Q: The target is a bacterial DUF433 domain-containing protein: MIEKSYVEKREGGYWVADSRVSLDSIVYAFLEGHTAESIQQSFPVLTLEQVYGSITYYLANGESIDAYLQEQQAAFEALKDKLRRRHPQMAQRMAEIKQQRQAAQA

The starting binder is a nanobody, numbered sequentially along its chain: QVQLVESGGGLVQAGGSLRLSCAASGSISNFPLMGWYRQAPGKQRELVAAIFNDGRINYADSVKGRFTLSRDNAKNTVYLQMNSLKPEDTAVYYCNVMNGGAYWGQGTQVTVSS

Predicted structure:
Amino acid sequence: MIEKSYVEKREGGYWVADSRVSLDSIVYAFLEGHTAESIQQSFPVLTLEQVYGSITYYLANGESIDAYLQEQQAAFEALKDKLRRRHPQMAQRMAEIKQQRQAAQA
Amino acid sequence: QVQLVESGGGLVQAGGSLRLSCAASGSISNFPLMGWYRQAPGKQRELVAAIFNDGRINYADSVKGRFTLSRDNAKNTVYLQMNSLKPEDTAVYYCNVMNGGAYWGQGTQVTVSS
């Protein structure tokens, strides 16, 4: 009996082992309802076994990976805030669009 | 650790049937995925069928309509019903369970004579 692991933690993220494919990509596709075969076709560098291993890693470690994905989203939102400070015309335009959407829903 | 106990392999004539079973025991249970792979001489190991703990099943195209996979979560056991067997189904069949890592049985030989 031989145990094999399909997910590596490195560089502050989770990756499909021996590849440059992020676990994030696999997990998001799975949650969108894509089959393992459809996912493998989108990432042809991976075997179907690697795709299944990555999905089952997520299913077995859901709390940890959910927290990790939320942290990645928070880092993305922080980057957007930094860009907003450097580009006030874009921030003003985004505020105008947000106000227009709120008025349309009222 | 995980122990996998496979049974049900053997010799059968073309057109016949076999039922493989694999019980997983040890300190880990409720595997998200259980299934079967096979390896014929000179070929790479290939997926035969896999079933998630929510009941979703995937079959290799070469076995669809002939093989039926099921699992008993209470017993941590997966079953493969193989009907209409062909000589090209001859292989060592490996039980597999996955939870982010993979655990493999020692394999059971299935031989289909013409």

Where does it sit?

A: It covers a helical surface that includes the target's Glu49, Tyr52, Thr56 and Leu59, while its CDR3 loop runs alongside the target's N-terminal stretch, Met1 to Tyr6. All structures and outcomes here come from a prediction model, and real binding may differ.

Q: What does N58L do in CDR2?

A: The variant is predicted to bind more weakly than the start. The binder's Asn58 hydrogen-bonds to the target's Glu37 and Tyr52 and packs against both. Leucine's side chain cannot make those bonds, which may contribute, but the variant has no reliable pose to inspect.

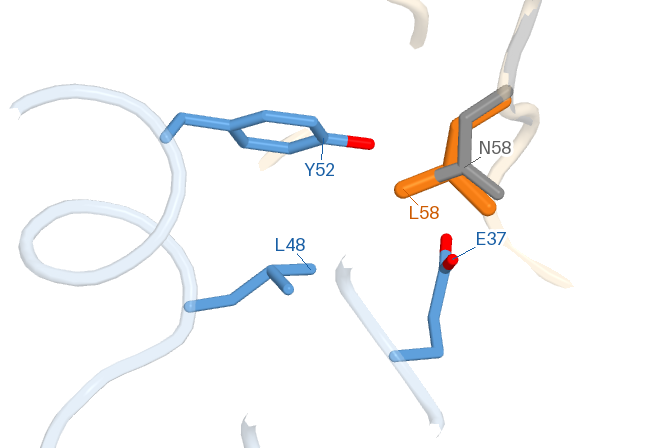
N58L overlaid on the earlier pose, with the old side chain gray, the new one orange and target Glu37, Leu48 and Tyr52 blue. Dashes in these pictures mark polar contacts in a single prediction; the description keeps to bonds found in a majority of the models.

Q: And M98H, in CDR3?

A: It scores below the start. The binder's Met98 lies against the target's Tyr6, Tyr52 and Thr56. A rigid, polar ring probably fits there less well than flexible methionine, though the model cannot place this variant with confidence.

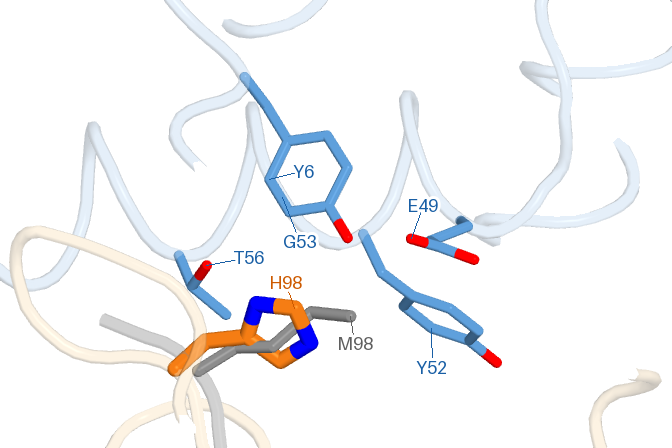
M98H overlaid on the earlier pose, near target Tyr6, Tyr52 and Thr56.

Q: Further along CDR3, what about Y103S?

A: Predicted binding is weaker. The binder's Tyr103 rests on the target's Met1 and Glu3, and serine is presumably too small to cover them. Its pose, too, is uncertain.

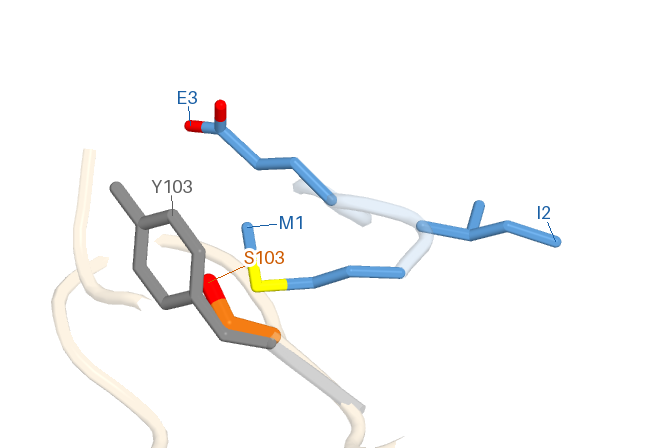
Y103S overlaid on the earlier pose, near target Met1, Ile2 and Glu3.

Q: How does L33E fare in CDR1?

A: This variant scores below the start. The binder's Leu33 packs against the target's Tyr52 and Thr56, where a partly buried negative charge would likely be costly. No dependable pose emerges to confirm that.

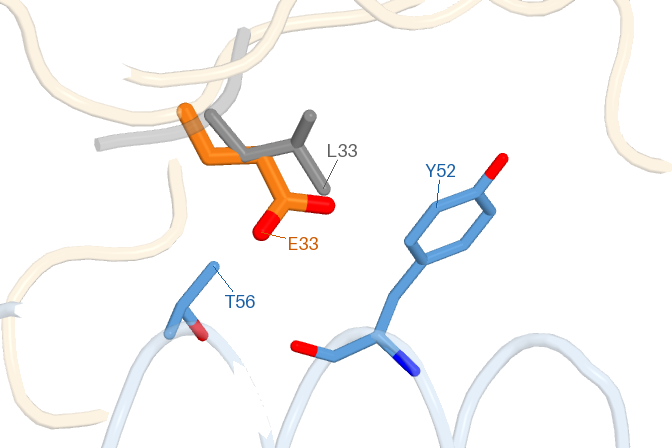
L33E overlaid on the earlier pose, near target Tyr52 and Thr56.

Q: What happens with G101K in CDR3?

A: It is predicted to bind more tightly and becomes the running best. The binder's Gly101 only grazes target residues Lys4 to Tyr6. Lysine reaches out to pack against the target's Glu3 and Ser5 and forms a salt bridge with Glu3. That seems to outweigh the packing lost between binder Val2 and target Met1, and between binder Asn58 and target Tyr52.

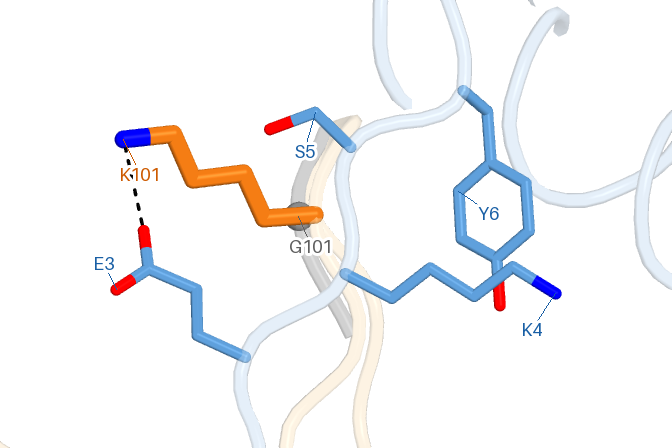
G101K with the old binder laid onto the new pose, near target Glu3, Lys4, Ser5 and Tyr6.

Q: What about A102G next door?

A: It scores above the running best and is kept alongside G101K. Glycine gives up alanine's contact with the target's Tyr6 but retains the backbone hydrogen bond to its Lys4. The binder's Trp104 also gains a backbone bond to the target's Ile2. Removing the methyl group may let the two backbones pair more closely.

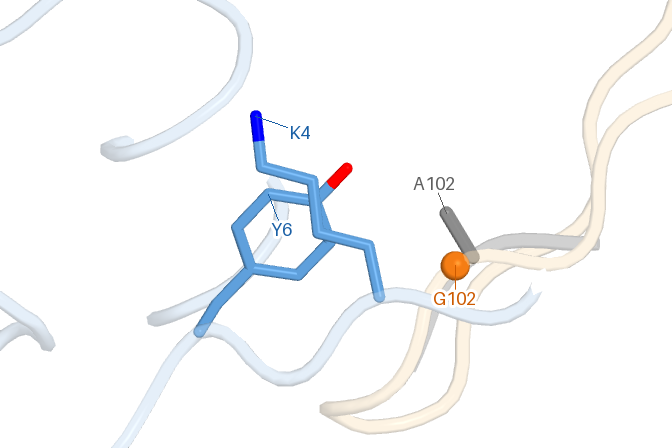
A102G beside target Lys4 and Tyr6.

Q: And G100D, in the same loop?

A: The variant is predicted to bind far more weakly. The backbone of the binder's Gly100 hydrogen-bonds to the target's Tyr6 and Thr56. Aspartate may force bulk and charge into a close approach to the helix, but its pose is too uncertain to tell.

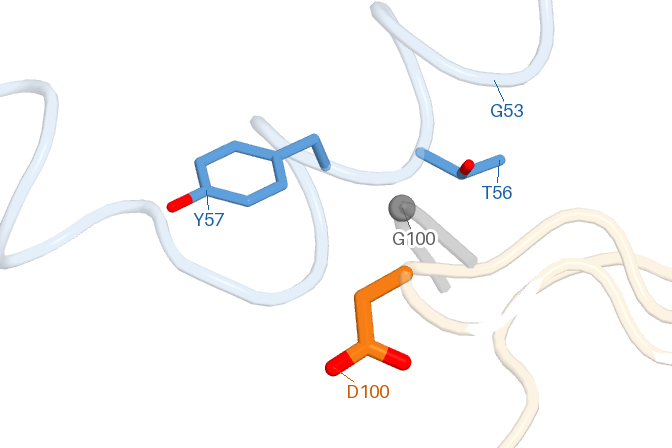
G100D overlaid on the earlier pose, near target Gly53, Thr56 and Tyr57.

Q: How does M98T compare?

A: It scores below the running best. Threonine still touches the target's Tyr6 and Thr56 but loses methionine's contact with Tyr52. Together with histidine, this suggests that the position suits a long, flexible, nonpolar side chain.

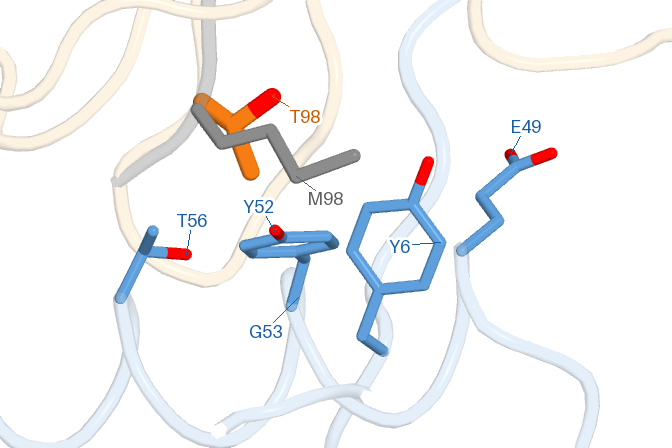
M98T among target Tyr6, Tyr52 and Thr56.

Q: What does F52I do in CDR2?

A: Weaker binding is predicted. The binder's Phe52 spans the target's Tyr52 and Leu59, whereas isoleucine reaches only the tyrosine. Binder Gln1 picks up a contact with target Met1, and binder Gly100 loses its bond to target Tyr6. The ring's reach may matter as well as its hydrophobicity.

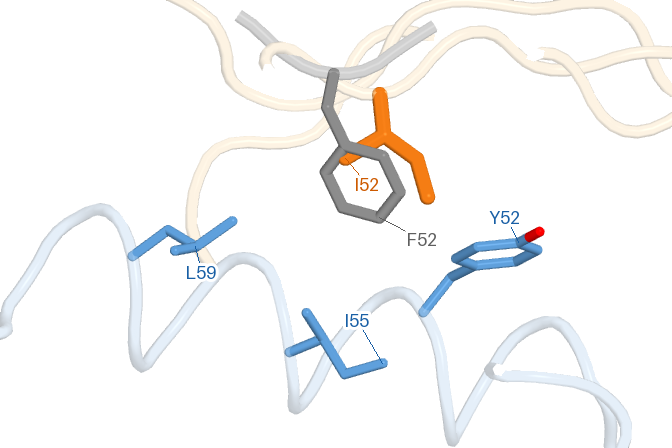
F52I near target Tyr52, Ile55 and Leu59.

Q: And P32I, in CDR1?

A: This one scores above the running best and is carried forward with G101K and A102G. Isoleucine packs on the same target residues as proline, Thr56, Leu59 and Ala60, so those contacts alone do not explain the gain. Elsewhere, the binder's Met98, Tyr103 and Trp104 add packing on the target's Gly53, Met1 and Lys4 respectively, while binder Gly100 loses its bond to target Tyr6. A better nonpolar fit or a freer backbone may reseat the binder.

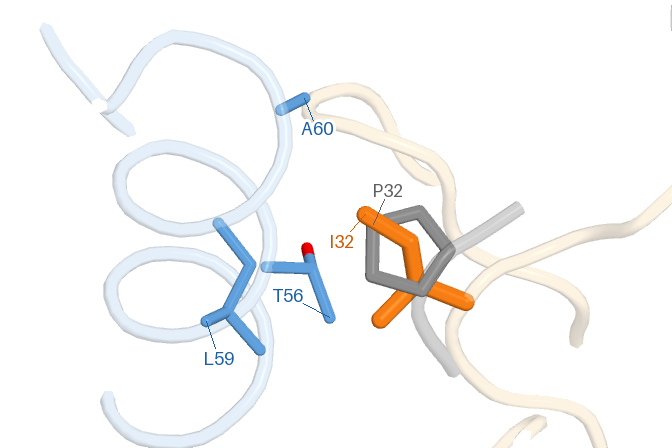
P32I against target Thr56, Leu59 and Ala60.

Q: What about N58I?

A: It scores about level with the running best, which stays unchanged. Isoleucine trades asparagine's hydrogen bonds to the target's Glu37 and Tyr52 for packing on Tyr52. Binder Leu4 gains a contact with target Met1, and binder Trp104 loses a hydrogen bond to target Glu49. Suitable packing can apparently stand in for asparagine's bonds.

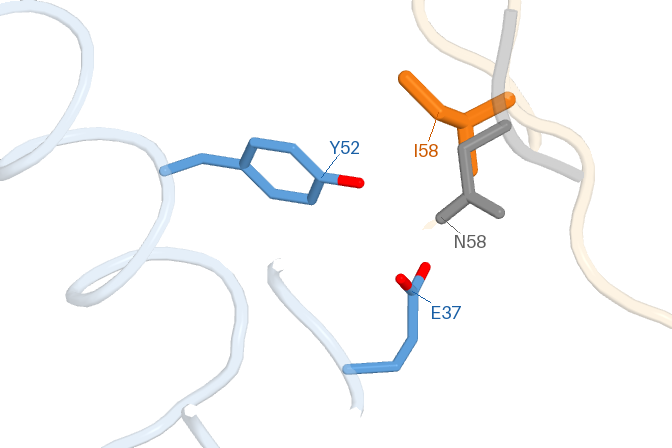
N58I near target Glu37 and Tyr52.

Q: How does Y103R fare?

A: Predicted binding is much weaker. Arginine packs on the target's Met1 and Glu3, as tyrosine does, but forms no salt bridge with the glutamate. Next to it, the binder's Trp104 loses its packing on target Lys4 and its hydrogen bond to target Glu49. The aromatic ring may help hold this stretch in position.

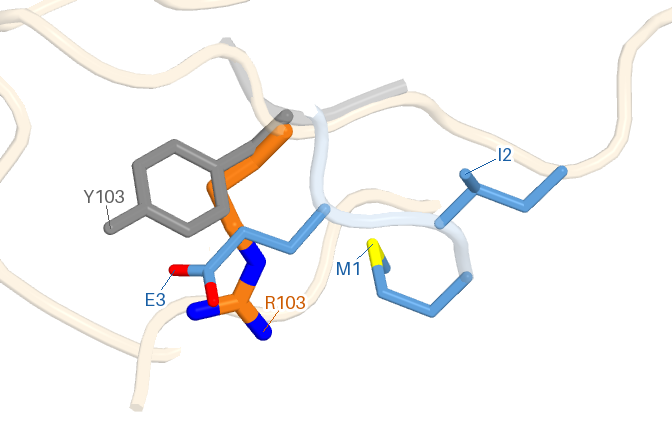
Y103R beside target Met1, Ile2 and Glu3.

Q: What if G102A puts the original residue back?

A: The variant scores far below the running best. Alanine keeps the backbone bond to the target's Lys4 and adds packing on Lys4 and Tyr6, yet the binder's Trp104 again loses its Lys4 packing and Glu49 bond. Both directions of this swap favor glycine, perhaps because even a methyl group displaces the neighboring residues.

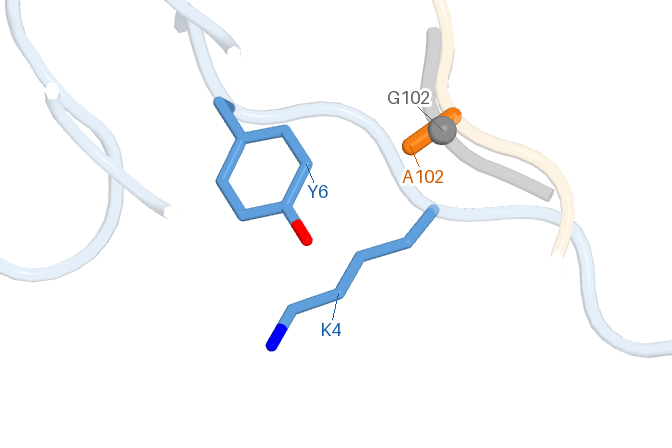
G102A beside target Lys4 and Tyr6.

Q: What does N58L do on the current running best?

A: It is predicted to bind more weakly here too. Leucine replaces the hydrogen bonds to the target's Glu37 and Tyr52 with packing on Tyr52, and binder Trp104 slips off target Lys4. Isoleucine makes the same trade at position 58 without a penalty, so shape may matter, though the contacts do not settle why.

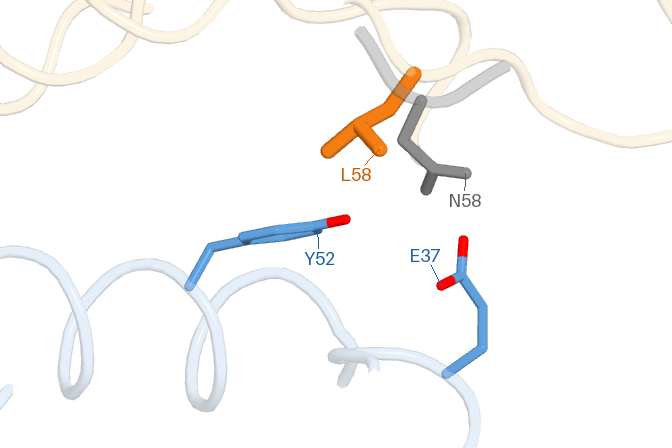
N58L near target Glu37 and Tyr52.

Q: And Y103Q?

A: It scores far below the running best. Glutamine gains a hydrogen bond to the target's Glu3 but leaves Met1. The binder's Asn58 loses its bond to target Glu37, and its Trp104 loses the Lys4 packing and Glu49 bond. Like serine and arginine, glutamine seems a poor substitute for a broad ring.

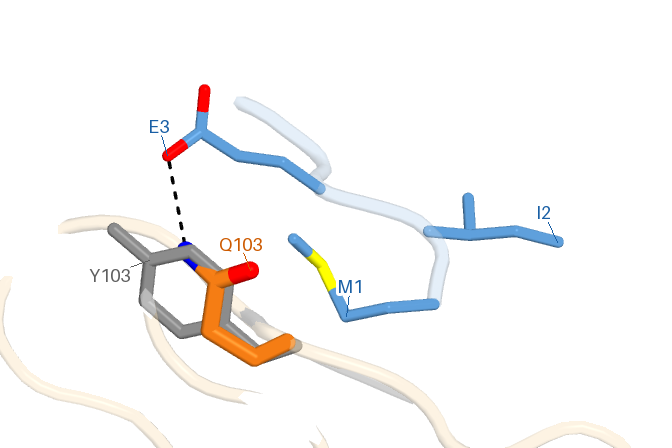
Y103Q beside target Met1, Ile2 and Glu3.

Q: What happens with N58D?

A: Much weaker binding is predicted. The binder's Asn58 can donate a hydrogen bond to the target's Glu37, whereas the similarly shaped aspartate would face it with a like charge. Repulsion is a plausible cause, although no trustworthy pose is available.

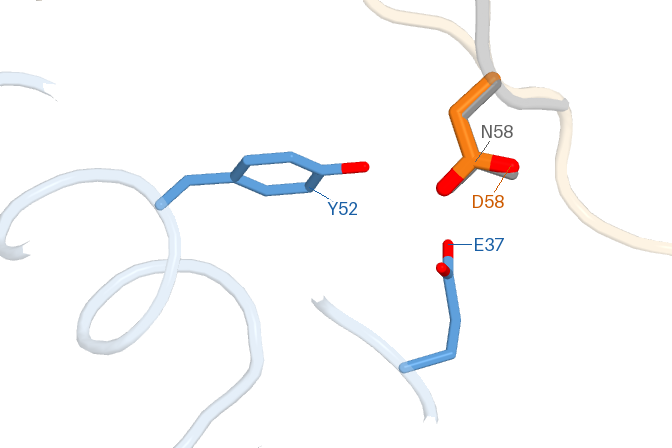
N58D overlaid on the earlier pose, near target Glu37 and Tyr52.

Q: How does G100A compare?

A: It scores about the same as the running best and is not kept. Alanine only brushes the target's Thr56, Tyr57, Ala60 and Asn61, and the backbone bond to Thr56 passes from the binder's Gly100 to its Asn99. Binder Leu4 gains a contact with target Met1, while binder Leu47 and Trp104 lose links to target Tyr52 and Glu49 respectively. There appears to be room for a methyl group here, though not for aspartate.

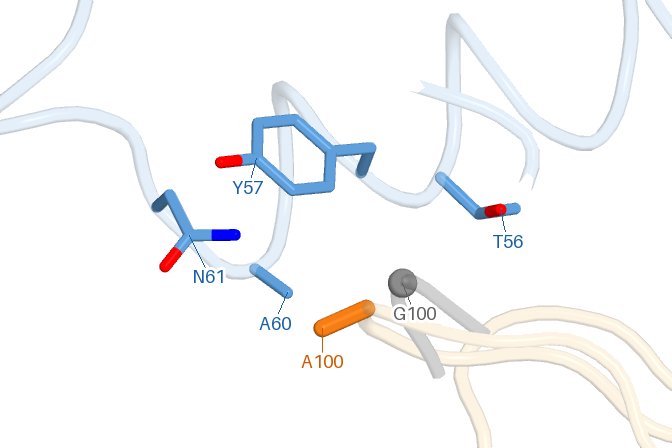
G100A near target Thr56, Tyr57, Ala60 and Asn61.

Q: Which design is the overall best?

A: The one carrying P32I, G101K and A102G, which scores far above the start and has a confidently predicted interface: QVQLVESGGGLVQAGGSLRLSCAASGSISNFILMGWYRQAPGKQRELVAAIFNDGRINYADSVKGRFTLSRDNAKNTVYLQMNSLKPEDTAVYYCNVMNGKGYWGQGTQVTVSS

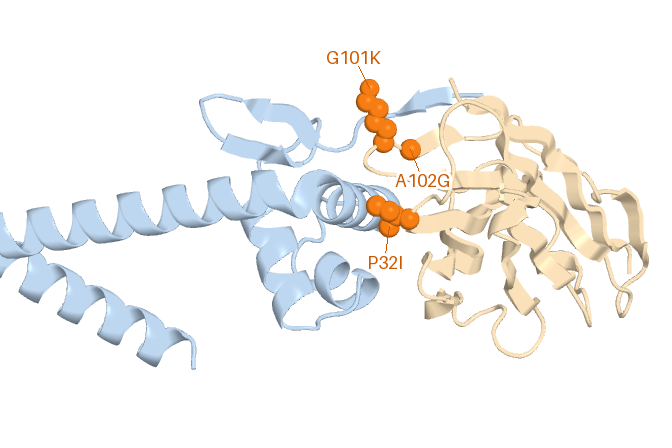
The final complex, with the target pale blue, the binder pale orange and the side chains changed by P32I, G101K and A102G as orange spheres.

Q: What does this target want from a binder?

A: On the helical surface around the target's Tyr52, Thr56 and Leu59, the predictions favor nonpolar side chains with enough reach: the binder's Ile32, Leu33, Phe52 and Met98. Binder position 58 suits asparagine, which bonds to the target's Glu37 and Tyr52, although isoleucine does about as well.

Along the target's N-terminal strand, they favor Lys101 to pair with target Glu3, Gly102 for close backbone pairing, and Tyr103 to cover target Met1 and Glu3. The binder's Trp104 is never mutated, but several weaker-scoring variants disturb its contacts. Binder position 100 is best kept to glycine or alanine.

The predictions disfavor acidic residues at binder positions 33, 58 and 100, leucine at 58, isoleucine at 52, histidine or threonine at 98, alanine at 102, and the loss of the ring at 103.